Side-chain replacements in a minibinder against a teleost THD domain-containing protein

The starting design was a 72-residue minibinder that laid its first strand alongside a strand of the target, a THD domain-containing protein from teleost fish. All structures and binding effects here came from computation rather than measurement.

Target: MIDWKGVQYQYQEDIPKEVPPTSRPNPIVLPSKPVAHLTAGPQAPHGDGVMVWNMQAEPILHEMEYKDGKLVIQKEGYYYVYSKIFFSEVDVAFTHSVCRTTPRYLGKDIELLESRRYYPKFGKIMSTSNSYLGGVFHLFEDDSIFVKVKNVTQVRIQHSTENVFGIYMI

Starting design: DPLERALRILRALAERTVRDGLFGPNSVLAVQASEELFVKVENDDGDVRVIKYRQVGPDKTVLDEFPASELN

Backbone model:
Amino acid sequence: MIDWKGVQYQYQEDIPKEVPPTSRPNPIVLPSKPVAHLTAGPQAPHGDGVMVWNMQAEPILHEMEYKDGKLVIQKEGYYYVYSKIFFSEVDVAFTHSVCRTTPRYLGKDIELLESRRYYPKFGKIMSTSNSYLGGVFHLFEDDSIFVKVKNVTQVRIQHSTENVFGIYMI
Amino acid sequence: DPLERALRILRALAERTVRDGLFGPNSVLAVQASEELFVKVENDDGDVRVIKYRQVGPDKTVLDEFPASELN
């Protein structure tokens, strides 16, 4: 039985029509829709807290560009945007956000998603946790989407899959 | 009805997050429709609410707030 990775090999094809009523799942939707899935590497973020993603880990990146931690939209539409960060509870709070810049509004980042988590004070055993952000947004050509963390030293990178940033057109 | 559609999408996103093992008390989920933004948030007590914003660029103005029961 071919694993889901083998299914990806097939294929730039339109969803094949099924013979009903087996309700054949479509093995691949189409690479023509923009999609990205990035995982963190050991690179330090920029001084402004923008996460940098590991381009050497064979990321999924189709019909959009990556530049300096940011995904650049080429095709206007509605996108599901998500990010997960694995972090240490060593400070008083952890702040995780997904931001957008756009030629349609110059001068400021537009915060799409933000989570601030406060946790118990010092003197406790160091704990780890996950922060999850996800949402559906209307994005336009040349928009840049990126992930920010207020204190990047809290981010834990033991395995690449613990920290992710992804987007796909829906 | 745009509100019901937004809530249905938020529910589907929440279910997917749990099923994919990405769930957690820090999960923030949102859906944008035009200048309206619906955000699912969890407060410190674990209460889950949906906040409706009007968003123009970086500026958000709270328009309404709904209890977690609207996500079922």
């Amino acid at each position: 039985m071919i694993d889901w990775k083998g299914v990806q090999y097939q294929y730039q094809e339109d969803i094949p029509k099924e013979v009903p009523p087996t309700s054949r799942p479509n093995p691949i939707v189409l690479p023509s829709k923009p999609v990205a899935h990035l995982t963190a590497g050991p690179q330090a973020p920029h001084g402004d807290g923008v996460m940098v993603w590991n381009m050497q880990a064979e990321p999924i990146l189709h019909e959009m560009e990556y530049k300096d931690g940011k995904l650049v939209i080429q095709k206007e539409g509605y996108y599901y945007v998500y990010s997960k960060i694995f972090f240490s509870e060593v400070d008083v709070a952890f702040t995780h956000s997904v931001c957008r810049t756009t030629p349609r509004y110059l001068g400021k980042d537009i915060e799409l998603l933000e989570s601030r988590r406060y946790y118990p004070k010092f003197g406790k055993i160091m704990s780890t946790s996950n922060s999850y952000l996800g949402g559906v947004f209307h994005l336009f050509e040349d928009d840049s989407i990126f992930v920010k963390v207020k204190n990047v030293t809290q981010v834990r990178i033991q395995h690449s899959t613990e920290n992710v940033f992804g987007i796909y057109m829906i | 009805d745009p509100l019901e559609r937004a809530l249905r999408i938020l529910r589907a996103l929440a279910e997917r997050t749990v099923r994919d093992g990405l769930f957690g008390p820090n999960s923030v989920l949102a859906v944008q429709a035009s200048e309206e933004l619906f955000v699912k948030v969890e407060n410190d007590d674990g209460d889950v609410r949906v906040i409706k914003y009007r968003q123009v660029g970086p500026d958000k103005t709270v328009l309404d707030e709904f209890p977690a029961s609207e996500l079922n």

Binder residues Val28, Ala30 and Gln32 made backbone hydrogen bonds along the target's Tyr132 to Val136 stretch. From the binder's first helix, Leu13 rested on target Tyr80 and Val136, while Leu22, in the following loop, lay against target Lys84 and Tyr132. This design was the first baseline. Below, the residues being replaced are always the binder's.

1. Ser27→Arg changed a first-strand residue that only grazed target Tyr132. The design was predicted to bind more weakly. No reliable binding arrangement emerged, perhaps because a long, charged side chain was hard to accommodate beside the paired strands.

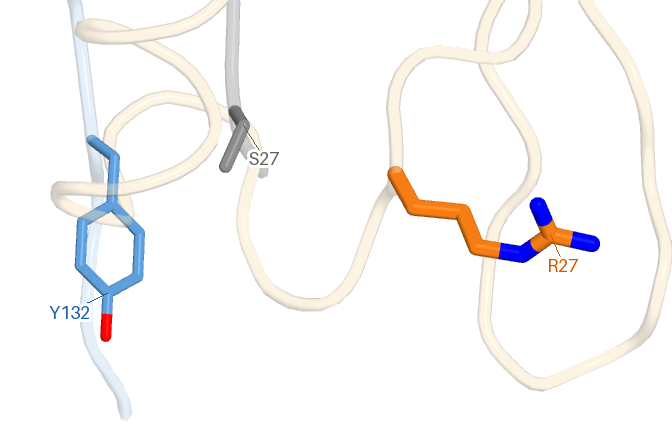
Ser27→Arg near target Tyr132, overlaid on the earlier pose, with the old side chain gray, the new one orange and target residues blue. In every panel, a dashed line is a polar contact in that particular model; the description keeps to bonds found in a majority of the models.

2. Gly21→Tyr put an aromatic ring at a loop position with no consistent target contact. Predicted binding was weaker, and the binder could not be placed with confidence. Glycine allows backbone angles that other residues find costly, and this loop may have needed them.

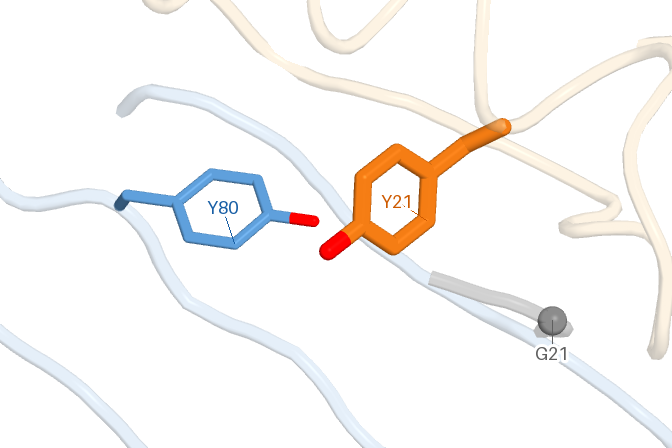
Gly21→Tyr overlaid on the earlier pose, with target Tyr80.

3. Leu22→Val shortened the loop side chain lying against target Lys84 and Tyr132. This design was predicted to bind about as tightly as the baseline, which was kept. Valine only brushed those two residues, suggesting that close packing there was not essential.

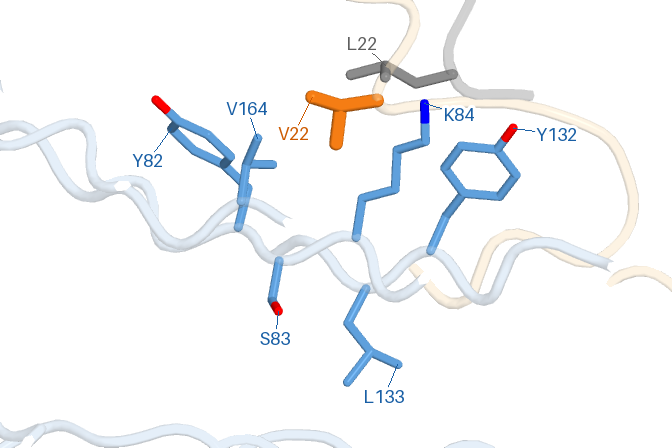
Leu22→Val among target Tyr82, Lys84, Tyr132 and Leu133.

4. Asn26→Leu swapped a polar amide for a hydrocarbon in the first strand, where asparagine leaned on target Arg117. Weaker binding was predicted, with no dependable pose. Leucine is similar in size, but its side chain cannot form hydrogen bonds, a likely drawback on this polar patch.

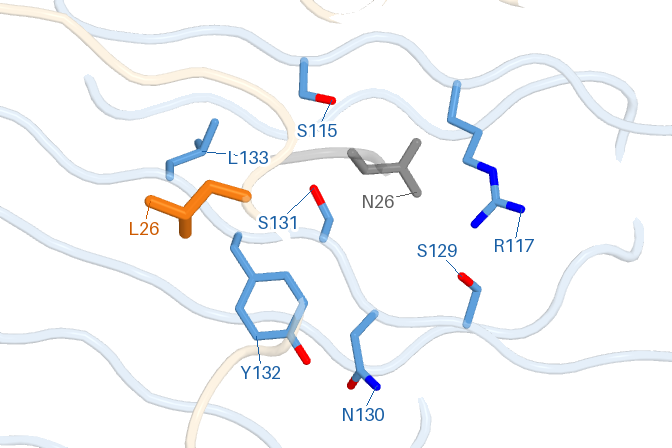
Asn26→Leu overlaid on the earlier pose, near target Arg117, Ser129, Asn130 and Ser131.

5. Val18→Leu enlarged a first-helix residue that had no lasting contact with the target. Predicted binding was essentially unchanged, and the baseline stayed. Leucine made no steady contact either, so the extra hydrocarbon apparently had little to offer.

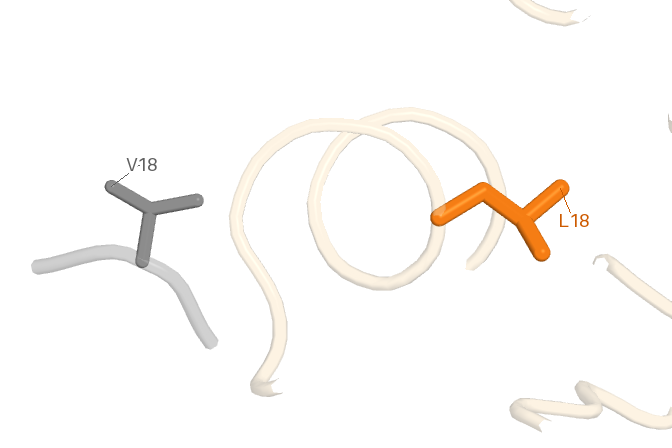
Val18→Leu with the old binder overlaid on the new pose and no target residue close enough to draw.

6. Leu13→Val/Asn26→His/Ala30→Glu altered three interface positions. Helix residue Leu13 had touched target Tyr80 and Val136. In the first strand, Asn26 had met target Arg117, and Ala30 had paired with target Gly134 and Val136 while touching Phe137. The combination was predicted to bind more weakly and gave no trustworthy pose. Reduced helix packing, a ring in place of the amide, or a charge beside the target's phenylalanine could each have contributed, but none could be singled out.

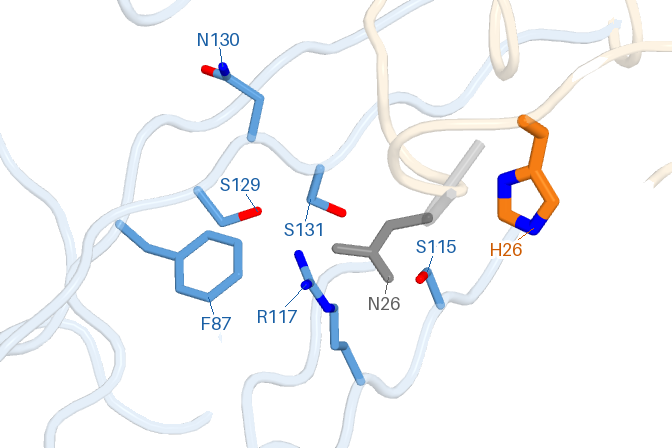
Asn26→His overlaid on the earlier pose, near target Phe87, Ser115, Arg117 and Ser129.

7. Gly21→Thr tried a smaller, branched side chain at the loop glycine, which had no steady target partner. The prediction was for weaker binding, and the placement was uncertain. With threonine and tyrosine both disfavored, a backbone that needed glycine seemed a likelier explanation than bulk alone.

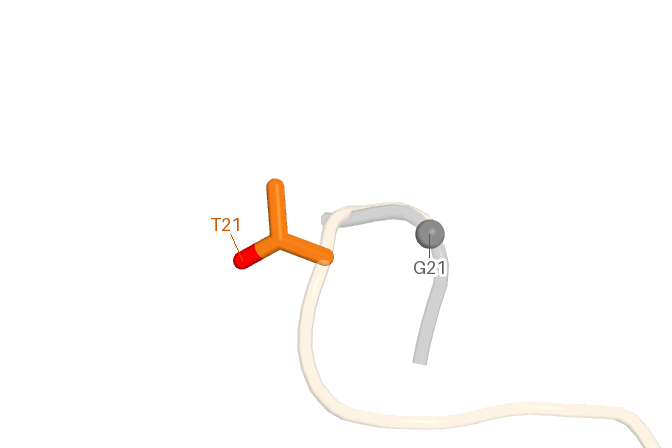
Gly21→Thr, with no target residue close enough to draw.

8. Val18→Lys introduced a positive charge at the helix position that lacked regular target contact. The design was predicted to bind much more tightly and became the baseline. Lys18 found no steady partner, and binder Leu22 lost its packing on target Tyr132, so the contacts did not explain the gain. Since leucine had been neutral here, charge or polarity may have mattered, possibly through the binder's own fold.

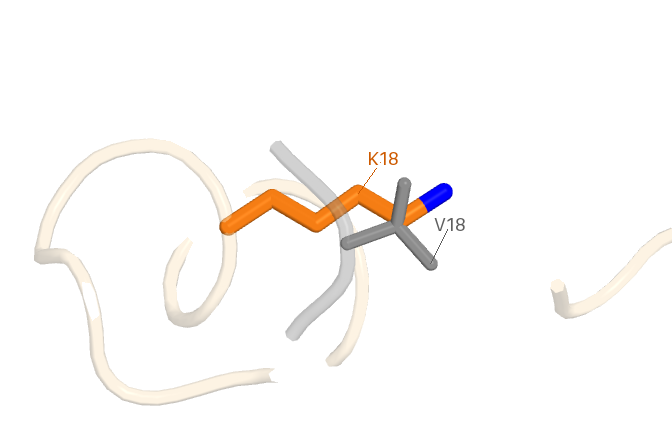
Val18→Lys, with no target residue within drawing range.

9. Glu36→Asp/Glu42→Gln/Asp44→Asn shortened a loop acid and neutralized two acids in the second strand. Glu36 and Glu42 had no consistent target contacts, and Asp44 just reached target Tyr118. Tighter binding was predicted, and all three replacements entered the baseline. The binder shifted, and Asn44 hydrogen-bonded to target Arg117, while Asp36 and Gln42 still had no steady partners. Binder Thr17 and Leu22 gained packing on target Tyr132, though binder Leu13 left target Val136 and binder Arg16 lost its bond to target Tyr168. The new bond or the reduced negative charge may have helped, but the replacements were not tested separately.

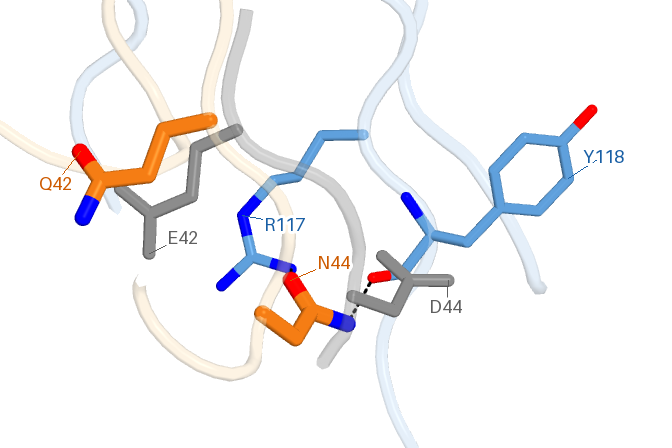
Asp44→Asn and Glu42→Gln, with target Arg117 and Tyr118.

10. Arg5→Gln/Ser27→Ile/Leu29→Asn changed one helix residue and two in the first strand. Arg5 had formed a salt bridge with target Asp14, Ser27 had touched target Tyr132, and Leu29 had covered target Tyr132 and Gly134. Predicted binding became much weaker, and no convincing pose remained. Losing the charge pair, crowding position 27 and making position 29 polar were all plausible, inseparable causes.

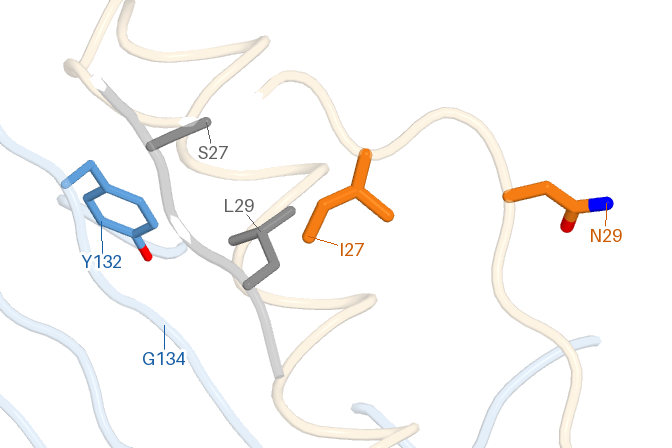
Leu29→Asn and Ser27→Ile overlaid on the earlier pose, beside target Tyr132 and Gly134.

11. Leu22→Trp placed a large ring system where the loop leucine met target Lys84 and Tyr132. This design was predicted to bind more weakly. Despite its size, tryptophan made only glancing contact with both. Valine had been tolerated with similarly light contact, so difficulty fitting the ring was a likelier cause than lost packing.

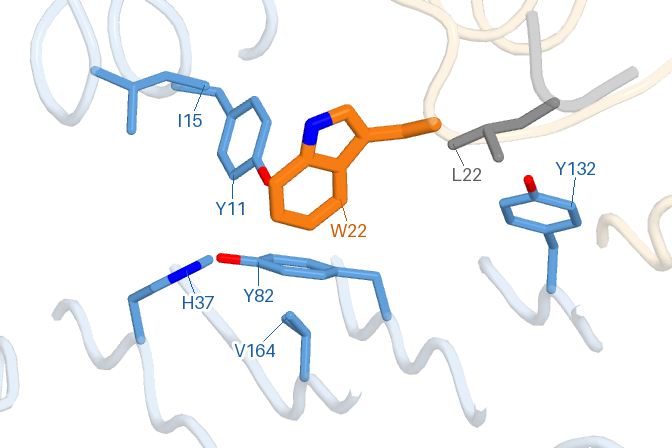
Leu22→Trp with the old binder overlaid on the new pose, among target Tyr11, Ile15, His37, Tyr82 and Tyr132.

12. Asn26→Asp turned the first-strand amide into an acid. In this baseline, Asn26 packed against and hydrogen-bonded to target Arg117 and paired its backbone with target Tyr132. Much weaker binding was predicted. Asp26 did form a salt bridge with that arginine, but the binder moved, the backbone pairing at this position disappeared, and binder Ser27 left target Tyr132. Together with the leucine result, this suggested a need for a neutral side chain that both donates and accepts hydrogen bonds.

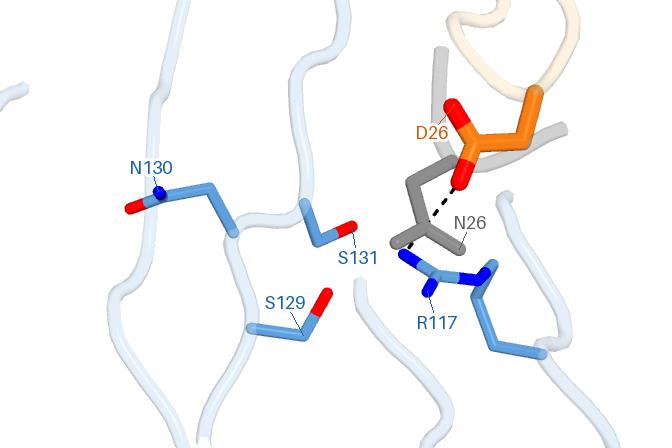
Asn26→Asp beside target Arg117, Ser129, Asn130 and Ser131.

13. Asp59→Glu lengthened a fourth-strand acid that had no steady target contact. The design was predicted to bind more tightly and took over as the baseline. Glu59 had no regular partner either, but the pose shifted. Binder Asn26 gained packing and a backbone hydrogen bond with target Ser131, and binder Ala30 settled on target Phe137, while binder Ser27 lost touch with target Tyr132. The benefit was probably indirect, and the contacts did not show how the longer side chain produced it.

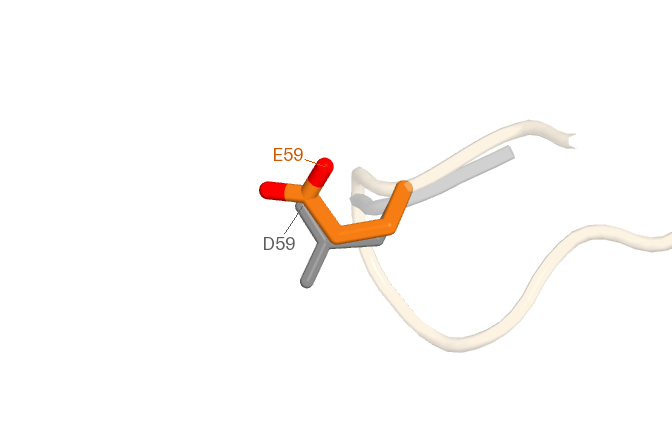
Asp59→Glu, with no target residue near enough to show.

14. Ala30→Pro changed the middle of the first strand, where alanine made backbone bonds to target Gly134 and Val136 and touched Phe137. Binding was predicted to weaken. In a shifted pose, proline packed on target Leu113 and Gly135 and kept the Val136 bond, but lost the one to Gly134. Binder Asn26 also lost its bonds to target Arg117 and Ser129. Proline has no backbone NH to donate, and the added packing apparently could not compensate for the broken pairing.

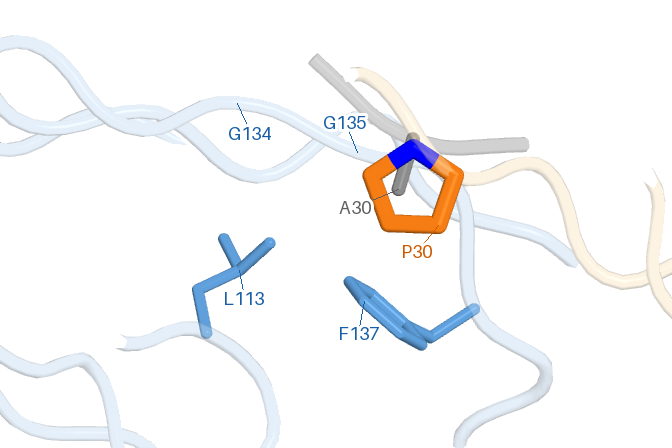
Ala30→Pro near target Leu113, Gly134, Gly135 and Phe137.

15. Leu7→Ile/Leu29→Ala/Phe66→Leu changed three hydrophobic residues. Leu7 in the first helix had skimmed target Trp4 and Val7, Leu29 in the first strand had covered target Tyr132 and Gly134, and Phe66 in the fourth strand had grazed target Trp4. Predicted binding stayed about the same, so the baseline was retained. Ile7 and Leu66 made no steady contacts, and Ala29 lightly touched target Leu113 and Gly134. The binder shifted, bringing its Leu22 onto target Tyr80, Leu133 and Gly134, which may have offset the lost packing.

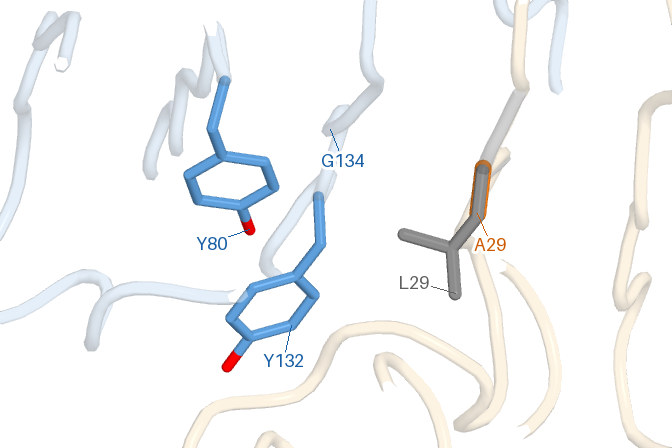
Leu29→Ala near target Tyr80, Tyr132 and Gly134.

The best design overall was design 13, carrying Val18→Lys/Glu36→Asp/Glu42→Gln/Asp44→Asn/Asp59→Glu. It had a confidently modelled interface and was predicted to bind much more tightly than the start.

Final design: DPLERALRILRALAERTKRDGLFGPNSVLAVQASEDLFVKVQNNDGDVRVIKYRQVGPEKTVLDEFPASELN

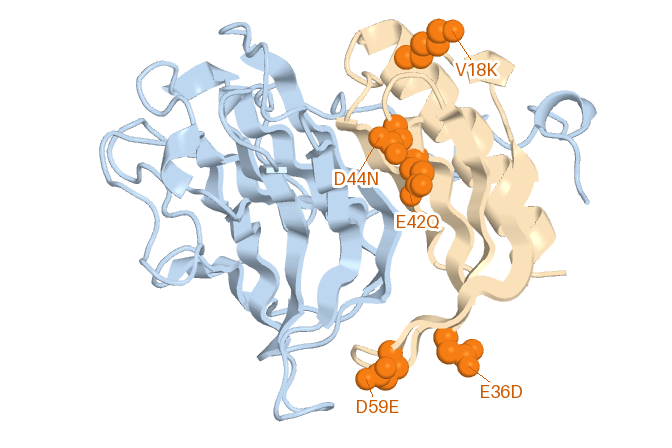
The whole final complex, with the target pale blue, the binder pale orange and side chains that differ from the start as orange spheres.

Against this target, the predictions favored an unbroken strand pairing, with binder Asn26, Val28, Ala30 and Gln32 bonded along target Tyr132 to His138. Asparagine was the preferred residue at binder position 26, where it also bonded to target Arg117, Ser129 and Asn130. Around that strand, the final model placed binder Leu13 on target Tyr80, binder Phe38 on target Phe137, and binder Leu10 and Leu71 on target Trp4. Salt bridges joined binder Arg5 to target Asp14 and binder Asp45 to target Arg117. None of those supporting contacts was tested alone.

Elsewhere on the binder, the predictions favored glycine at 21, a modest aliphatic side chain at 22 and serine over arginine at 27, while position 29 tolerated alanine in one combination. Lys18 and Glu59 helped without steady target contact, and Asp36, Gln42 and Asn44 helped as a group. The replacements to avoid, by these predictions, were tyrosine or threonine at 21, tryptophan at 22, leucine or aspartate at 26 despite the latter's salt bridge, and proline at 30.